Interviewer: The target is a PIG-L family deacetylase from Staphylococcus, with this sequence: MRRSVLAIGAHPDDIEIGCGGTLLRLIKKGYDVYLVIMTNGENWQCKTKNVRILEQEEASRYLLANHTFYLNCRDGYMQKDPVVIDQLSEIIEEVNPEIIFTHYHSDYHQDHQTTYQVTSASAKKRTLYLYESVTSKHFTPDTFYDISSEYNHKQHLIGLHHSQIVKYSQRNDSLYSRVSAYNIRHGLEIGVEYAEGFVTERARLDKLI

The starting design is a 74-residue minibinder: SERARHLRRMFEGLSPAGQRIYQEFKGLFEDYEEHEKALTFLSYLSNEEAEDLAKNEPELLEELMYKYSKRGRQ

Predicted starting complex, target first:
Amino acid sequence: MRRSVLAIGAHPDDIEIGCGGTLLRLIKKGYDVYLVIMTNGENWQCKTKNVRILEQEEASRYLLANHTFYLNCRDGYMQKDPVVIDQLSEIIEEVNPEIIFTHYHSDYHQDHQTTYQVTSASAKKRTLYLYESVTSKHFTPDTFYDISSEYNHKQHLIGLHHSQIVKYSQRNDSLYSRVSAYNIRHGLEIGVEYAEGFVTERARLDKLI
Amino acid sequence: SERARHLRRMFEGLSPAGQRIYQEFKGLFEDYEEHEKALTFLSYLSNEEAEDLAKNEPELLEELMYKYSKRGRQ
Repeated sequence: MRRSVLAIGAHPDDIEIGCGGTLLRLIKKGYDVYLVIMTNGENWQCKTKNVRILEQEEASRYLLANHTFYLNCRDGYMQKDPVVIDQLSEIIEEVNPEIIFTHYHSDYHQDHQTTYQVTSASAKKRTLYLYESVTSKHFTPDTFYDISSEYNHKQHLIGLHHSQIVKYSQRNDSLYSRVSAYNIRHGLEIGVEYAEGFVTERARLDKLI
Repeated sequence: SERARHLRRMFEGLSPAGQRIYQEFKGLFEDYEEHEKALTFLSYLSNEEAEDLAKNEPELLEELMYKYSKRGRQ
């Protein structure tokens, strides 16, 4: 039986930020990794269309993802839409993942909240872990995965989203530093150098990694 | 070519054990993409992880080299 996991994010980079290290560990263990990206992360104001999708393709290639699904929802305007829930349900049935990862339910970004809502409705009784984003509110993880050995590769994975690295740099900020801070903080929770933290929505003990 | 230089850079970036694994299995890889995917997987491994996998889990190593180099070929 194939062992597979599905990670779902609203925009290109969300998955790599939230659980990129965990996915790298799972690749080392032989899991099939599938990604769903809900939007292209660009509005009509963006001068170069598809930049973030191309960056996601590079990240997916580096991650050795088995496949990345793009749902083409409208960036910034996602809704809890039965059509989207049906699309996700079909992908979930096709992939048959042991574990689903998606956004924490409380977030300043509307697309992150909506992605959680449609995923929760589509996931049914499968194991579901919720990852952190830069905009998560009151994220209080109960489950942690040691990513100390994968941390440098995670930072490389984040760097493949070059447009986002530049965006933070132009604001005199660092996406690398923000993600590093989260991973160091979660590492402290379990006594390792770096970890990714999750909130458990549903866990089947027979599907633990 | 640019592709050949890229693969060489990836190989040179591997740990010593990663390089030995690549050389052992490179006959499995048929084109640029298969070589690149294999090198990408091996780049995840520290020297210690690569040595441990080769010594203690040789059947798993062979399975993973095949799986990740051939991904998307079905």

Where does it sit?

Designer: On a patch formed by the target's Leu24, Ile27, Tyr62 and Leu64, along with Lys28, Asp32 and His153. All structures and binding effects here are computed, not measured.

Interviewer: Binder Thr40, in helix 3, rests against target Tyr62 and Leu64. What does T40M do?

Designer: It ranks about level, so threonine stays. Methionine keeps only the target Tyr62 contact, and its length apparently adds nothing.

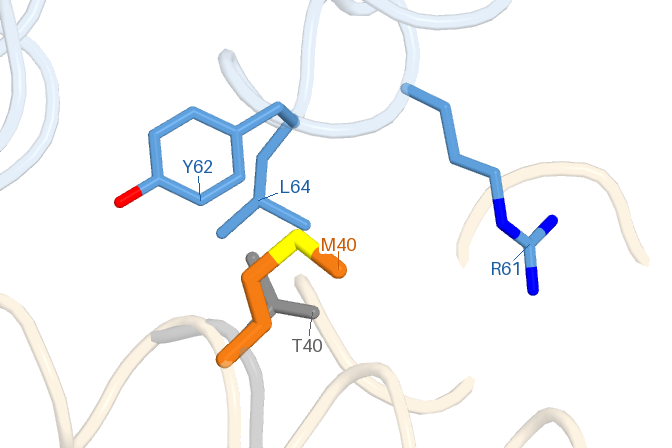
T40M near target Arg61, Tyr62 and Leu64, with the old side chain gray, the new one orange and target residues blue. These views use one predicted model apiece and draw its polar contacts as dashes; the text goes by what most predictions agree on, which may be fewer bonds.

Interviewer: And E49L? This helix 4 glutamate forms a salt bridge with target Lys28 but lies near the target's similarly charged Glu150.

Designer: The variant ranks far lower and cannot be placed reliably. Losing the bridge probably outweighs any relief from repulsion.

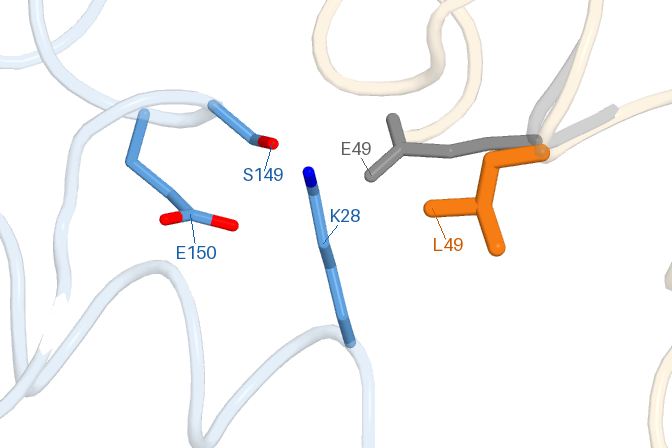
E49L, overlaid on the earlier pose, near target Lys28, Ser149 and Glu150.

Interviewer: What about D52E, at a helix 4 position with no consistent target contact?

Designer: The prediction is essentially unchanged. Glutamate finds no partner either, and the starting design stays.

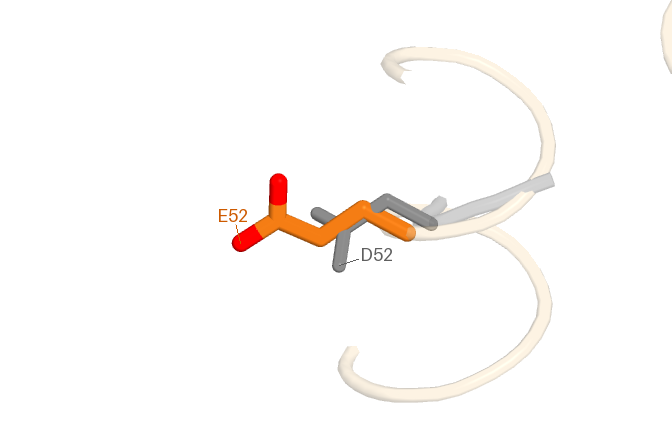
D52E, with no target residue close enough to draw.

Interviewer: Binder Leu45, in a loop, leans on target Lys28. How does L45D fare?

Designer: It comes out ahead in the prediction and becomes the best design so far. Aspartate forms a salt bridge with that lysine, a likely source of the gain, and binder Phe41 now touches the lysine too.

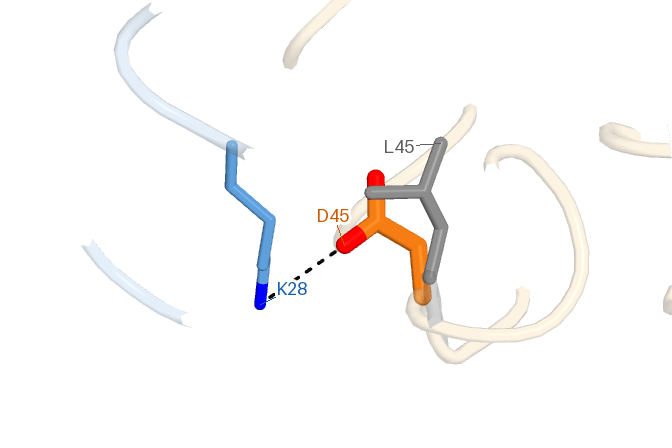
L45D beside target Lys28.

Interviewer: Binder Lys67, in helix 5, now touches target Arg2, hydrogen-bonds to the Tyr31 backbone and pairs with Asp32. What happens with K67H?

Designer: It is predicted to weaken binding greatly. Histidine hydrogen-bonds to target Arg2 and Asp32, but the salt bridge and backbone bond disappear, suggesting that lysine's charge and reach matter.

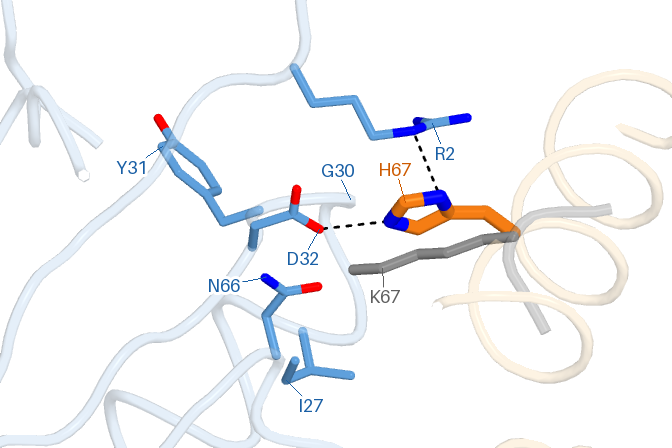
K67H among target Arg2, Tyr31, Asp32 and Asn66.

Interviewer: Binder Tyr44, in helix 3, lies against target Leu24, Lys28, Tyr62, Leu64 and His153, and hydrogen-bonds to the Tyr62 and Leu63 backbones. What about Y44F?

Designer: It roughly ties and is not adopted. Phenylalanine loses the hydroxyl's bonds but keeps the packing and adds target Ile27, so the ring seems to be the important part.

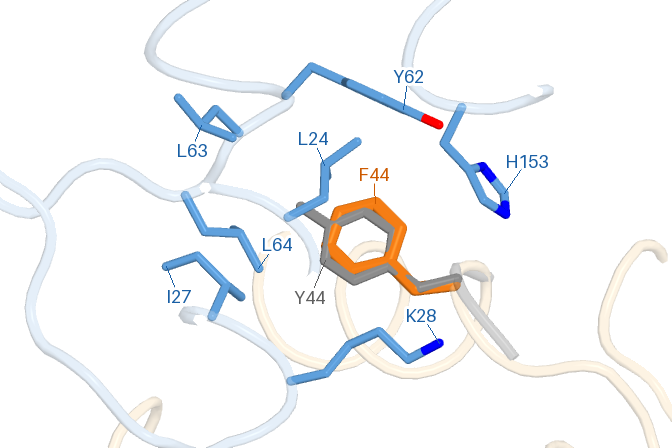
Y44F among target Leu24, Ile27, Lys28, Tyr62, Leu64 and His153.

Interviewer: Suppose that ring and the lysine paired with target Asp32 change together, as Y44L and K67S?

Designer: The variant falls far behind in the prediction. Leucine misses target Tyr62 and Leu64, while serine only hydrogen-bonds to target Arg2. Either shortening could be responsible.

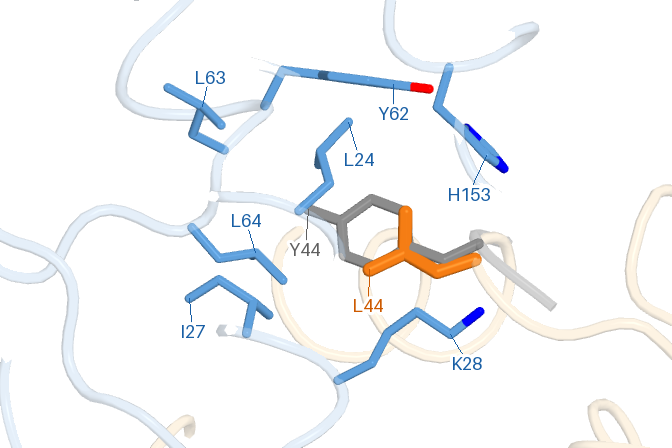
Y44L among target Leu24, Lys28, Tyr62, Leu64 and His153.

Interviewer: In helix 5, binder Leu60 grazes target Lys28 and Lys29, and binder Tyr68 contacts target Leu64. How do L60Y and Y68F do together?

Designer: They rank much lower, with no dependable binding arrangement. Added bulk or the missing hydroxyl might be the cause, but the two cannot be separated.

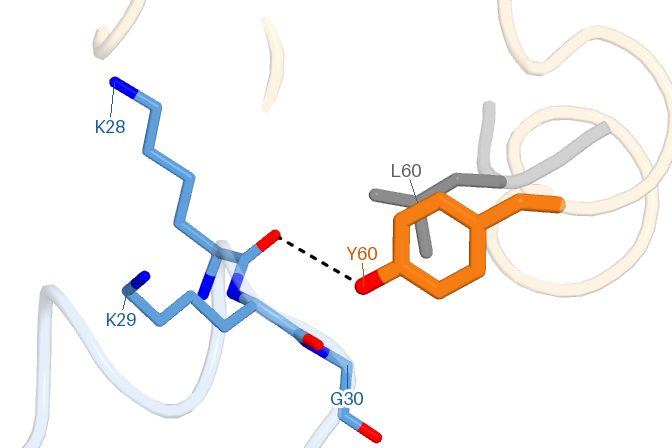
L60Y near target Lys28, Lys29 and Gly30.

Interviewer: And S43Q with Y68Q? The backbone of binder Ser43, in helix 3, hydrogen-bonds to target His153, while the tyrosine meets target Leu64.

Designer: Predicted binding weakens sharply, and the binder's placement is uncertain. Losing the ring may cost packing, though the serine edit could also contribute.

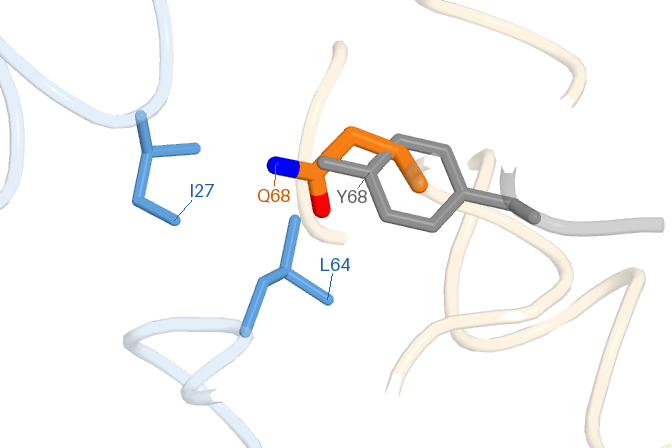
Y68Q, overlaid on the earlier pose, near target Ile27 and Leu64.

Interviewer: What about Y44F, on the hydrophobic patch, with Y66R, at a helix 5 position lacking lasting target contact?

Designer: The pair ranks higher, and both edits carry forward. Phenylalanine again adds target Ile27, while arginine finds no regular partner. Since Y44F alone ties, Y66R appears to help, at least in this combination, but the contacts don't explain how.

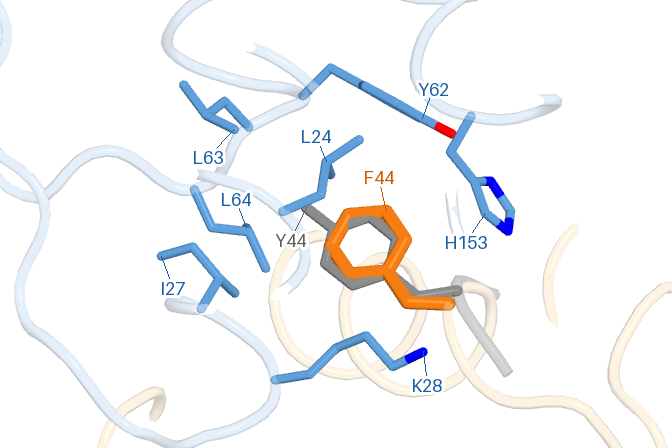
Y44F among target Leu24, Ile27, Lys28, Tyr62, Leu64 and His153.

Interviewer: Binder Phe44 now covers that patch. What does F44S do?

Designer: It lands far behind in the prediction, without a trustworthy pose. Small, polar serine probably leaves the hydrophobic surface uncovered.

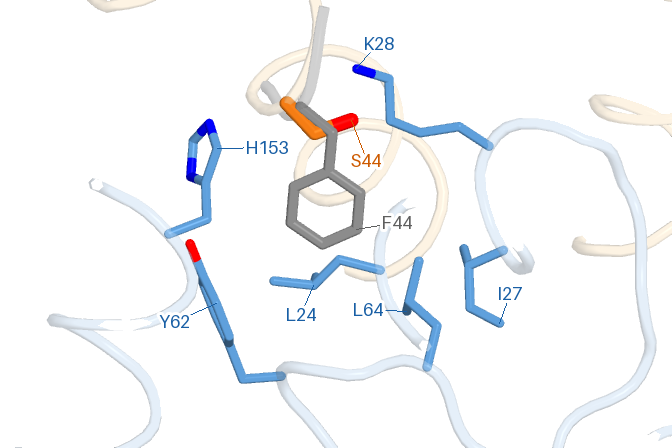
F44S, overlaid on the earlier pose, among target Leu24, Ile27, Tyr62 and Leu64.

Interviewer: And H6R, in helix 1, where the histidine has no regular target partner?

Designer: The ranking hardly moves, so histidine stays. Arginine doesn't engage the target either.

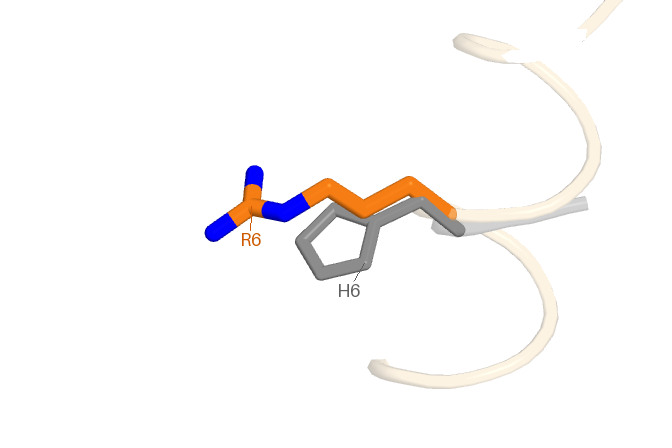
H6R, with no target residue close enough to draw.

Interviewer: Binder Asp45 has its salt bridge to target Lys28. How does D45F compare?

Designer: It is predicted to strengthen binding, making this the best design so far. Phenylalanine lies against target Lys28, which also gains a hydrogen bond to the backbone of binder Phe44. Plausibly the ring covers the lysine's hydrocarbon stem better than the original leucine, while binder Glu49 still balances its charge.

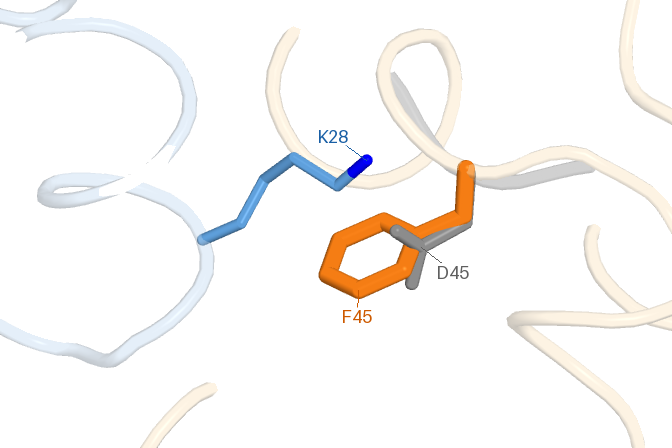
D45F beside target Lys28.

Interviewer: Binder Phe41, in helix 3, touches target Ile27, Lys28 and Leu64. What about F41V?

Designer: It comes out about even and is not kept. Valine retains only target Leu64, so this ring's other contacts seem dispensable.

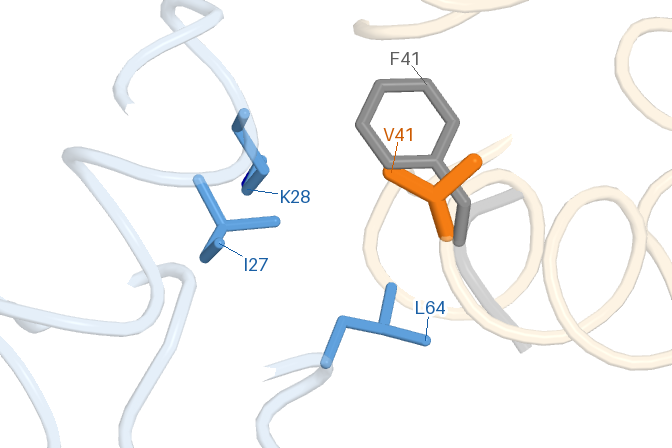
F41V near target Ile27, Lys28 and Leu64.

Interviewer: Binder Arg3, in helix 1, makes no sustained target contact. Does R3Q matter?

Designer: Predicted binding holds steady, and arginine remains. Glutamine likewise stays out of the interface.

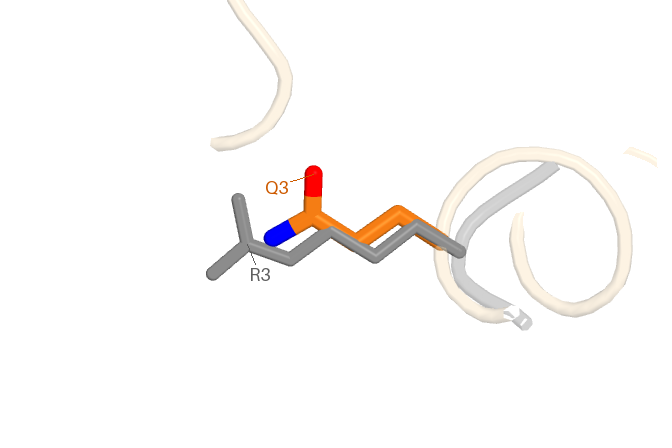
R3Q, with no target residue close enough to draw.

Interviewer: What about Y68R, replacing the tyrosine against target Leu64?

Designer: It ranks about the same, so tyrosine stays. Arginine only brushes target Ile27 and Leu64. A ring seems unnecessary here, which cautions against blaming ring loss for the S43Q and Y68Q result.

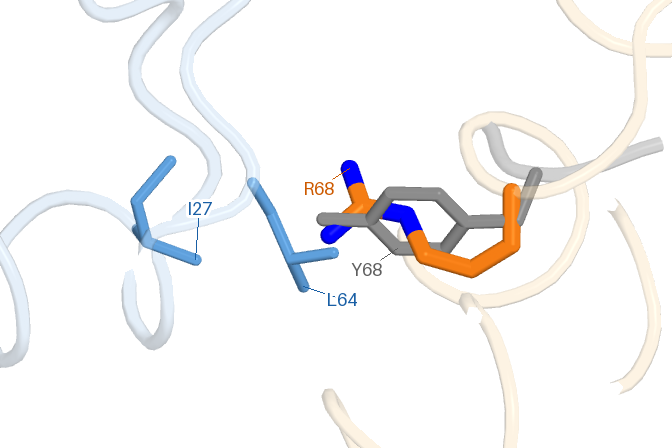
Y68R near target Ile27 and Leu64.

Interviewer: And F44E with K67D, changing the ring on the patch and the lysine paired with target Asp32?

Designer: That variant ranks far lower, and no reliable complex emerges. Glutamate would put charge on a hydrophobic surface, and aspartate could repel target Asp32. Either or both may be responsible.

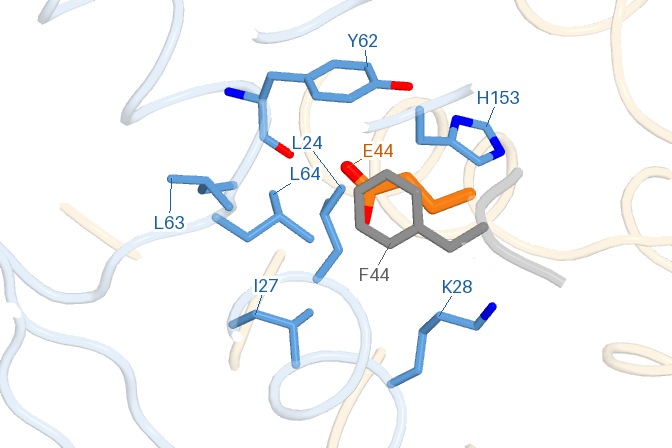
F44E among target Leu24, Ile27, Lys28, Tyr62, Leu64 and His153.

Interviewer: The binder's own Leu64, in helix 5, skims target Lys28, Lys29 and Gly30. What does L64A do?

Designer: It draws level with the best design so far, which is retained. Alanine makes no persistent contact, suggesting those glancing touches contribute little.

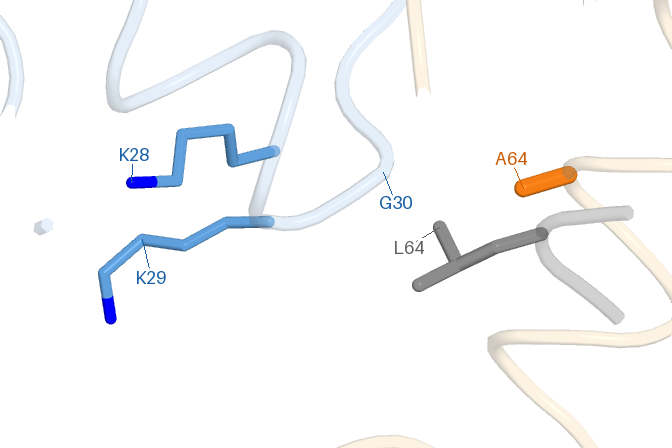
L64A near target Lys28, Lys29 and Gly30.

Interviewer: Which design is best overall?

Designer: The one carrying Y44F, L45F and Y66R relative to the start. It ranks far higher than the starting design, and its interface is confidently predicted: SERARHLRRMFEGLSPAGQRIYQEFKGLFEDYEEHEKALTFLSFFSNEEAEDLAKNEPELLEELMRKYSKRGRQ

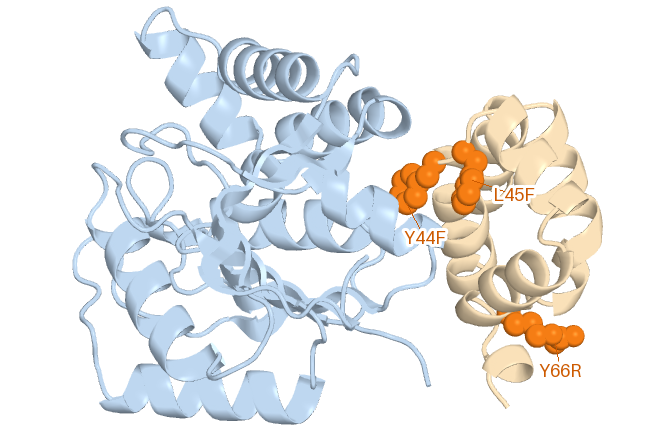
The final complex, with the target pale blue, the binder pale orange and side chains that differ from the start as orange spheres.

Interviewer: So what does this target want from a binder?

Designer: The predictions favor an aromatic ring at binder position 44, over target Leu24, Ile27, Tyr62 and Leu64, with no need for a hydroxyl. They favor surrounding target Lys28 with glutamate at binder position 49 and phenylalanine at 45, where aspartate also improves on leucine. At binder position 67, a long, positive lysine suits target Asp32 and the Tyr31 backbone. Arginine at binder position 66 seems useful for unclear reasons, while 41 tolerates valine and 68 tolerates arginine.

They argue against small or charged side chains at binder position 44, against trading away Lys67, and against replacing Glu49 with a nonpolar residue such as leucine.